# Editing a minibinder against an Oceanospirillaceae Hpt domain

An asparagine sits on one helix of this target, offering a polar amide right beside a stretch of leucine, methionine and valine side chains. The target is an Hpt domain-containing protein from Oceanospirillaceae, and the binder is a helical miniprotein of 74 residues. All structures and binding outcomes here come from computation, and none has been measured at the bench.

Target sequence: MGSMADHFDLESFEMLKDVMEDEFDELLTVYVKDSDQRLPTLHQALHESDATQLRELAHSFKGSSSNISAAPLAELCRQVEQAARDEQLHDLDVVLSQIDVEYAQVRALIQTLL

Starting binder: DDEDVEITEDALIRLLRLRGLDDPSGKLKDLFAKLFTKIFKFVVKEEKAGKPPNPKFKAIFNEIKNIIREEARR

In silico complex, binder last:
Amino acid sequence: MGSMADHFDLESFEMLKDVMEDEFDELLTVYVKDSDQRLPTLHQALHESDATQLRELAHSFKGSSSNISAAPLAELCRQVEQAARDEQLHDLDVVLSQIDVEYAQVRALIQTLL
Amino acid sequence: DDEDVEITEDALIRLLRLRGLDDPSGKLKDLFAKLFTKIFKFVVKEEKAGKPPNPKFKAIFNEIKNIIREEARR
């Protein structure tokens, strides 16, 4: 498990914590619950070669991840979103595997804060 | 005037869509809407106190203002 700085824009993360106050833990909890459900659907969309669904799921995962300052995860989601938009689905299994690994790190770090 | 623009529900909805946060999970969407409202108010407070806001918060603030200005043009 890496440090927070390896997986989050730490300055932005701390400011989010300050802004949300007592609701920050709930935000992180709901983010993890949402992401746990979304990640398998991303894999399924790739398996089905459903570029539209893949793009939409990646866009949403990018959105939620960037807005909790999980910048490396959001960048991986952006790559999937762009590839799906271009209908270039080859080699996305590699990127989705990278998402799995990065999300596991993000998830583990969040759980230590809860 | 334009500098005293208040955040609107329509602006929040459009911001959520633009950022991929209009997802089926109502709780996550609601929490991000609250976050954006708090960020907007926080930037106003910091600038009134003469403090430079976090660039990402300022970017969100400007995005909300642009959405509201687009609504006003209609």

That asparagine is target N67. Each variant is built on and compared with the reference, meaning the best design so far.

## 1. P24V

Binder P24, in the loop before helix 2, has no steady contact with the target. Replacing it with valine is predicted to strengthen binding greatly, and this becomes the reference. V24 only grazes target D34, R38, S60 and S64, while binder R19 gains a backbone hydrogen bond to target N67 and binder G20 loses one to target H59. Removing proline's ring may let the loop settle better.

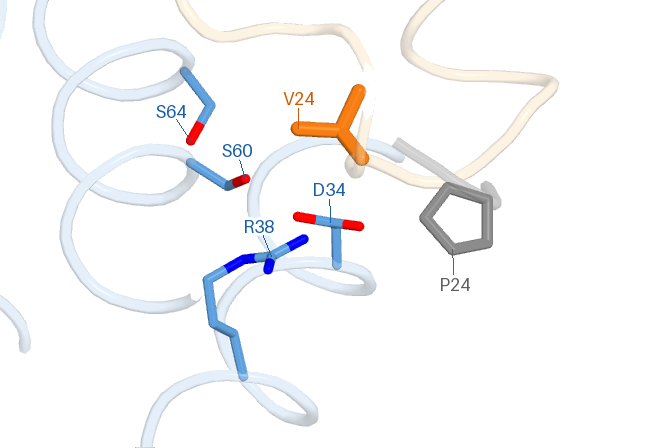
P24V near target D34, R38, S60 and S64, with the old binder overlaid on the new pose, the old side chain gray, the new one orange and target residues blue. Dashes in these pictures mark polar contacts in a single prediction; the discussion ignores those that don't recur across predictions.

## 2. R19P + V24I

Binder R19, on helix 1, hydrogen-bonds to target N67, and V24 lightly touches the target. Computed binding drops sharply. P19 makes a backbone hydrogen bond to target H59 instead, and I24 remains peripheral. Proline may distort the end of the helix, though the edits cannot be separated.

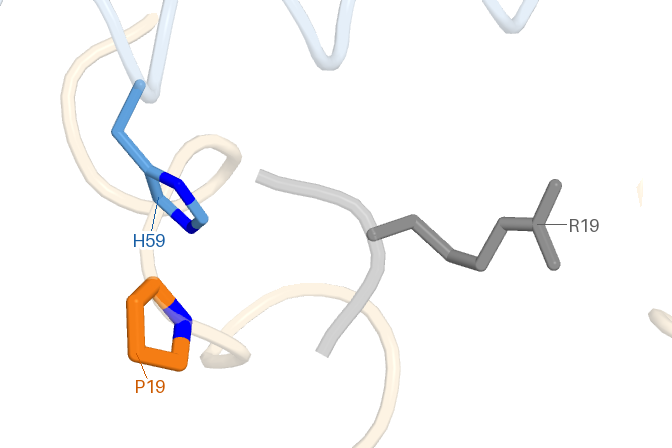
R19P with target H59, the old binder overlaid on the new pose.

## 3. G20T

The binder's loop residue G20 skims target H59, S60 and G63. Threonine here is predicted to weaken binding. T20 packs against target G63 and S64 and hydrogen-bonds to S60 through its backbone, but binder L21 shifts from G63 and S64 to target E56. The new contacts seem to come at the cost of displacing a useful leucine.

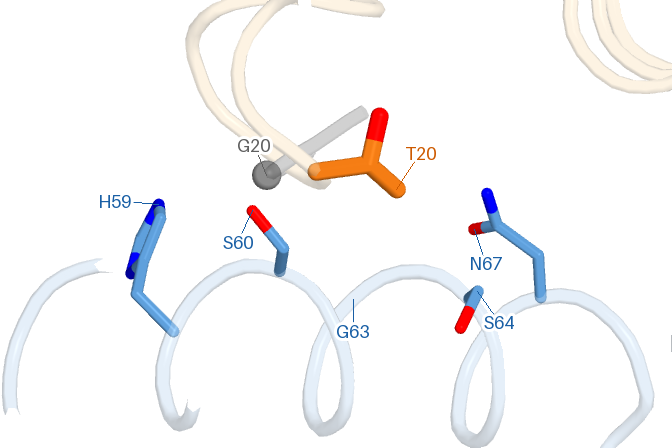
G20T with target H59, S60, G63, S64 and N67.

## 4. F32H + L35M

On binder helix 2, F32 lies against target L27, S64, N67 and I68, and L35 against target L16 and M20. Computed binding goes down. M35 keeps its partners and adds N67, whereas H32 loses L27 and I68. The smaller, more polar ring is the likelier cause, since it gives up hydrophobic packing.

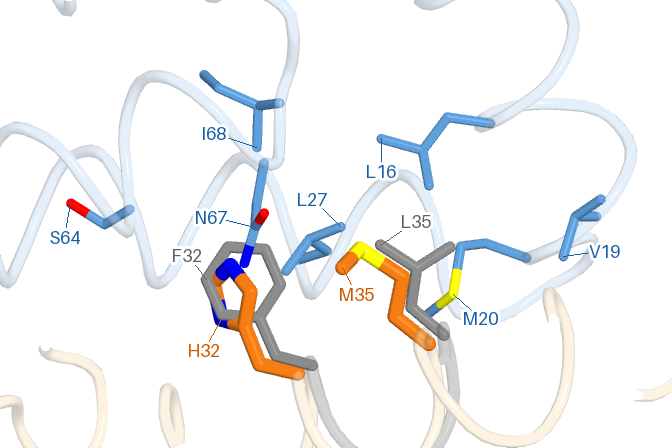
L35M and F32H with target L16, V19, M20, L27, S64, N67 and I68.

## 5. G20S + L31M + F32N

These edits replace the binder's loop glycine, L31 (against target E26, L27 and V30) and F32 (against target L27, S64, N67 and I68). The set is predicted to weaken binding. S20 hydrogen-bonds to target H59, and M31 keeps the leucine's partners. N32 trades its packing for a hydrogen bond to N67, which binder R19 releases. Lost hydrophobic contact is again a plausible reason.

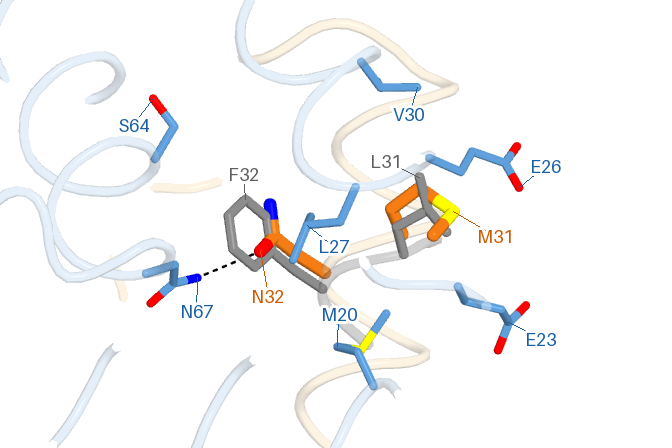
L31M and F32N with target M20, E23, E26, L27, V30, S64 and N67.

## 6. R19N

Binder R19 hydrogen-bonds to target N67 through both side chain and backbone. With asparagine, computed binding is essentially unchanged, so the reference stays. N19 merely brushes target G63 and N67, and binder G20 gains a backbone hydrogen bond to target S60. The arginine's bonds appear dispensable.

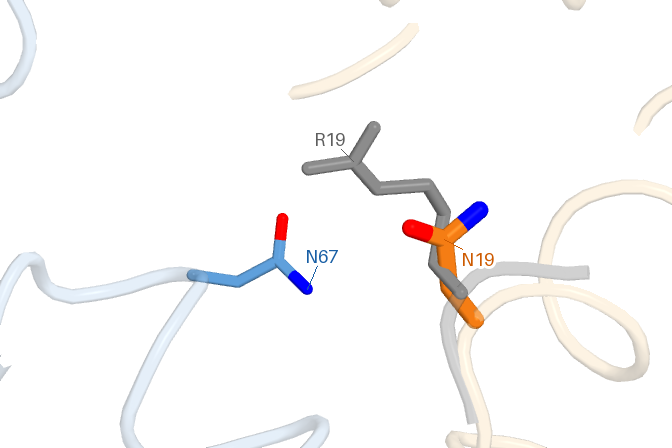
R19N with target N67.

## 7. G20H + K34E

Binder G20 makes only glancing contact, while K34 on helix 2 forms a salt bridge with target E23. Computed binding holds about level, and neither edit is kept. H20 packs against target H59 and K62 and hydrogen-bonds to K62, while E34 puts a negative charge near E23. A gain and a loss may cancel, or both may be minor.

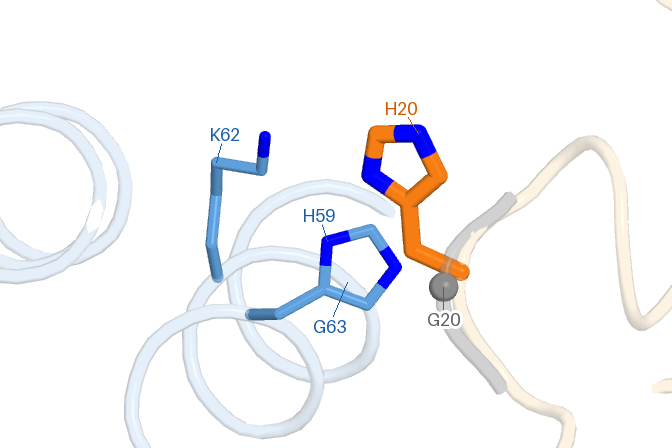
G20H with target H59, K62 and G63.

## 8. F36L

F36, on binder helix 2, rests against target N67. Leucine is predicted to weaken binding. L36 hardly reaches the asparagine, which suggests that the broad aromatic ring covers the amide better than a shorter, branched side chain.

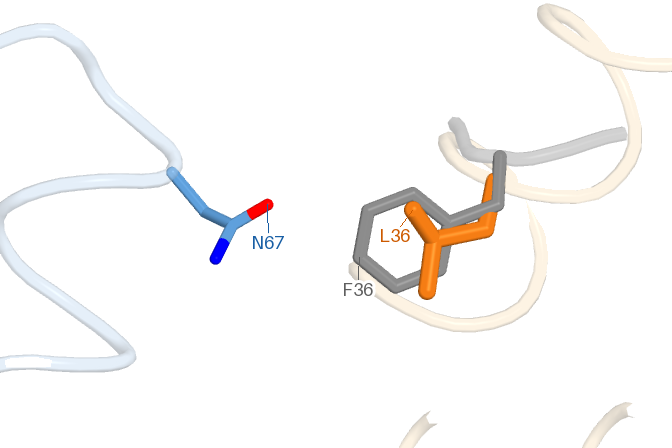
F36L with target N67.

## 9. I60Y

Binder I60, on helix 3, makes no lasting target contact. Computed binding falls with tyrosine. Y60 hydrogen-bonds to target N67, while binder R19 loses its bonds there. R19N tolerated that loss, so the contacts leave the drop unexplained, although the larger ring might disturb the binder's own packing.

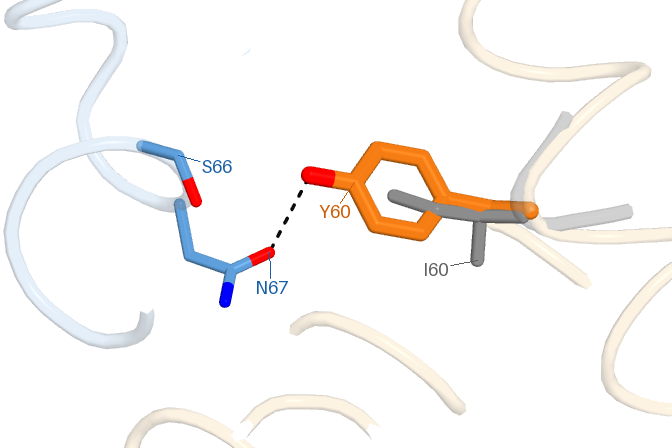
I60Y with target S66 and N67.

## 10. S25Y

In the binder's loop, S25 makes a backbone hydrogen bond to target D34. Tyrosine is predicted to weaken binding. Y25 keeps that bond, packs against target K33, D34 and Q37, and hydrogen-bonds to Q37. Those additions do not explain the result, and perhaps the loop simply sits better with a small serine.

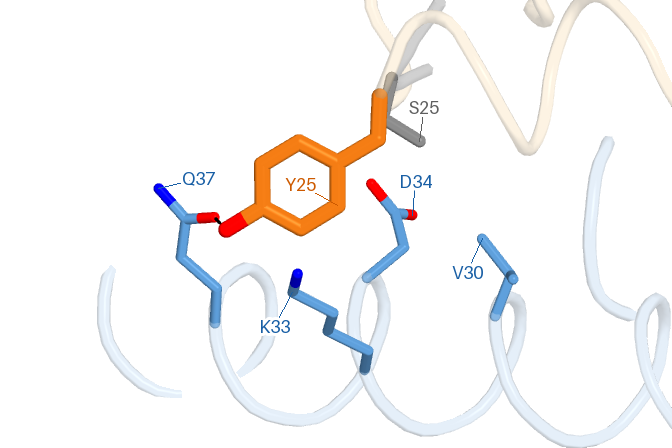
S25Y with target V30, K33, D34 and Q37.

## 11. L35R + E46R

Binder L35 contacts target L16 and M20, while E46, farther along helix 2, has no steady partner on the target. Computed binding goes down. R35 keeps the packing and hydrogen-bonds to target N67, R46 stays out of contact, and binder K38 loses target M20. A charge probably suits this oily patch poorly, though E46R may contribute.

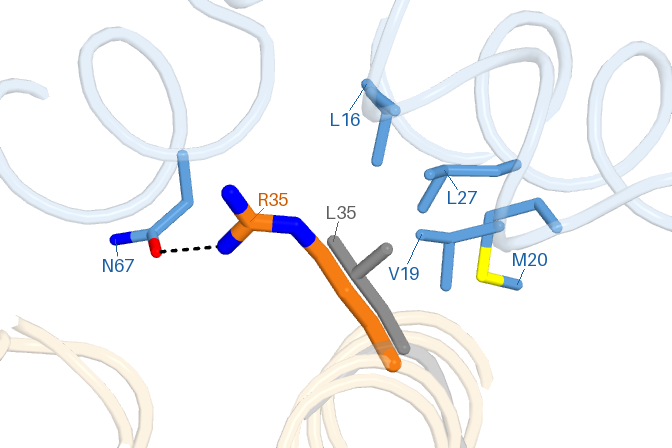
L35R with target L16, V19, M20, L27 and N67.

## 12. K27E + L35M + F42H

Along binder helix 2, K27 touches target V30 and forms a salt bridge with target E26. L35 contacts target L16 and M20, and F42 contacts target M15 and V19. Together the edits are predicted to strengthen binding, and all three enter the reference.

E27 forms a salt bridge with target K33, despite lying near the like-charged E26. M35 keeps the leucine's partners, and H42 retains only V19. The new charge pairing or methionine's flexibility could help, but no edit is isolated.

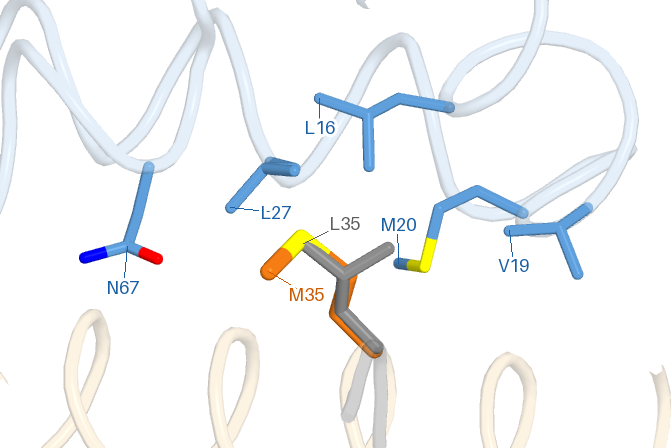
L35M with target L16, V19, M20, L27 and N67.

## 13. R19Q

In the new reference, binder R19 still hydrogen-bonds to target N67 through its side chain. Glutamine leaves computed binding about where it was, and the reference stands. Q19 keeps the bond, and binder M35 and F36 gain contact with N67. The positive charge seems unnecessary.

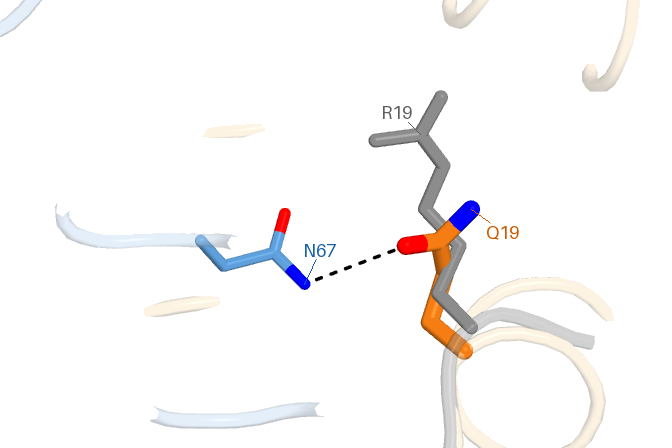
R19Q with target N67.

## 14. S25E

Binder S25 again starts with its backbone hydrogen-bonded to target D34. With glutamate, computed binding goes down. E25 loses the bond and scarcely touches D34. Repulsion between the acids is possible, but since tyrosine also did worse, a preference for serine's small size fits both variants.

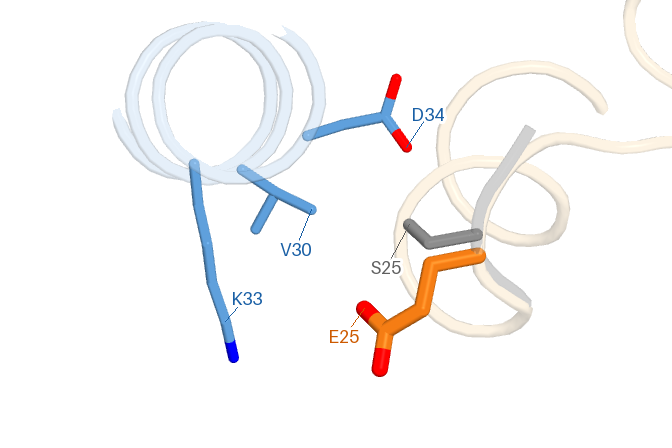
S25E with target V30, K33 and D34.

## 15. R19Q + F61K

Binder R19 hydrogen-bonds to target N67, and F61 on helix 3 has no steady target contact. Computed binding goes up, and both edits are carried forward. Q19 keeps the bond and binder M35 and F36 pack against N67, as with R19Q alone, while binder K56 loses a hydrogen bond to target S12.

Because R19Q alone made little difference, the gain points to F61K, at least in this pairing. K61 makes no steady target contact either, so its effect is presumably indirect.

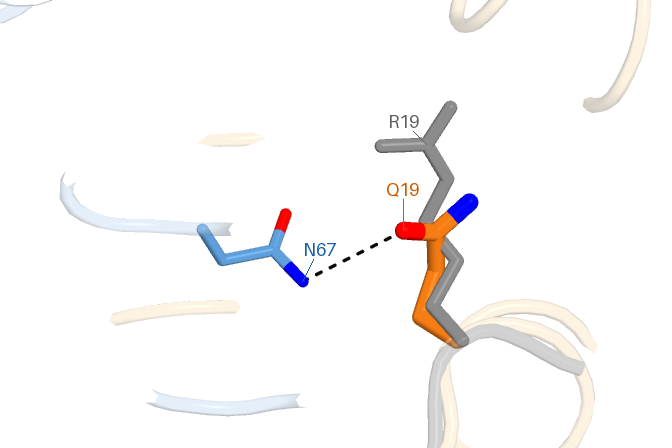
R19Q with target N67.

## 16. L28F + F36E + K38A

On binder helix 2, L28 sits against target V30, Y31 and D34, and F36 against target N67. Binder K38 lies across target V19 and M20 and forms a salt bridge with target E23. This combination is predicted to weaken binding severely.

F28 keeps V30 but exchanges Y31 and D34 for target S64. E36 hardly meets N67, and A38 retains only V19. Binder L21 also leaves target G63 and S64. The damage is probably shared across these sites.

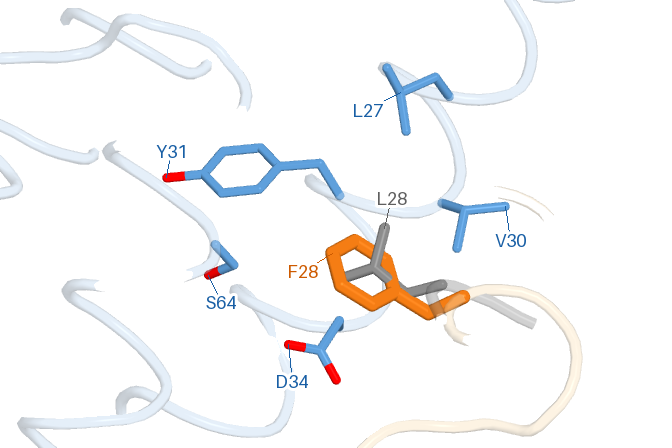
L28F with target L27, V30, Y31, D34 and S64.

## 17. F57Y

F57, on binder helix 3, packs against target M15, L16 and V19. Tyrosine makes little difference to computed binding and is not kept. Y57 holds M15 and V19 and trades packing on L16 for a hydrogen bond to its backbone, apparently an even exchange.

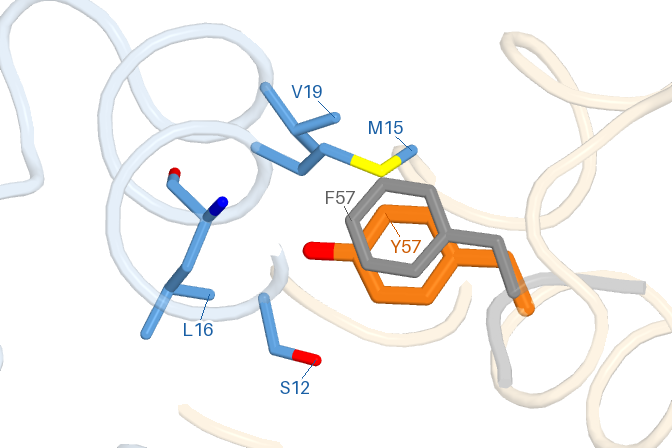
F57Y with target S12, M15, L16 and V19.

## 18. F32M + F36L

Binder F32 contacts target L27, S64, N67 and I68, and F36 contacts N67. The pair is predicted to weaken binding. M32 loses I68, and L36 again falls almost clear of N67. F36L already lowered computed binding in an earlier reference, so methionine's share is uncertain.

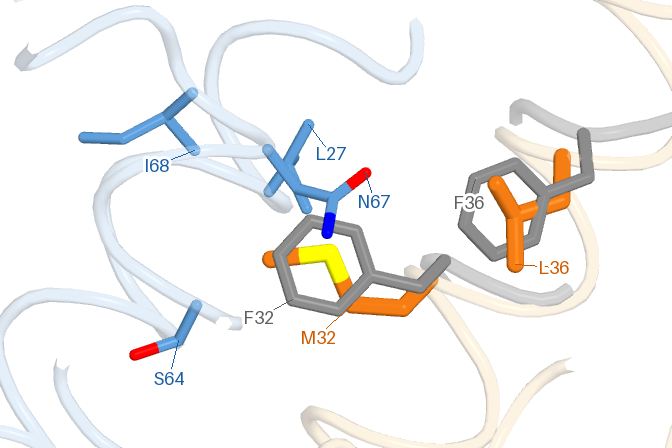
F32M and F36L with target L27, S64, N67 and I68.

## What this target wants from a binder

The best design is variant 15, which carries R19Q + P24V + K27E + L35M + F42H + F61K. It has a confidently modelled interface and is predicted to bind far more strongly than the start.

Final binder: DDEDVEITEDALIRLLRLQGLDDVSGELKDLFAKMFTKIFKHVVKEEKAGKPPNPKFKAIKNEIKNIIREEARR

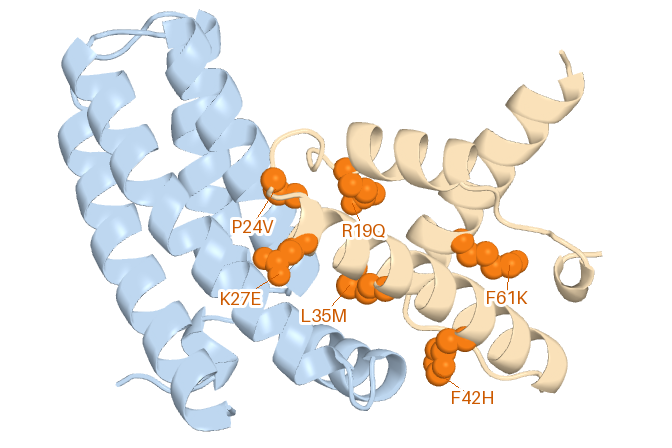
The final complex, with the target pale blue, the binder pale orange and side chains that differ from the start as orange spheres.

The predictions favor a largely hydrophobic face on binder helix 2. Binder L28 and L31 cover the region around target V30, F32 reaches target L27 and I68, M35 meets target L16 and M20, and F36 covers target N67. Every variant replacing either of those phenylalanines did worse, although only F36 was tested alone. On helix 3, either phenylalanine or tyrosine at 57 suits target M15 and V19.

Around that face, the final model pairs binder E27 with target K33, binder K34 and K38 with target E23, and binder K56 with target D9, though none of these salt bridges was tested in isolation. Binder position 19 accepts arginine, glutamine or asparagine, and lysine is favored at 61 alongside Q19.

In the binder's loop, the predictions favor valine over proline at 24, serine at 25, and L21 seated against target G63 and S64. They argue against threonine at 20, tyrosine at 60 and, less certainly, proline at 19 or a charge at 35. Above all, they discourage giving up hydrophobic packing for an extra hydrogen bond to target N67.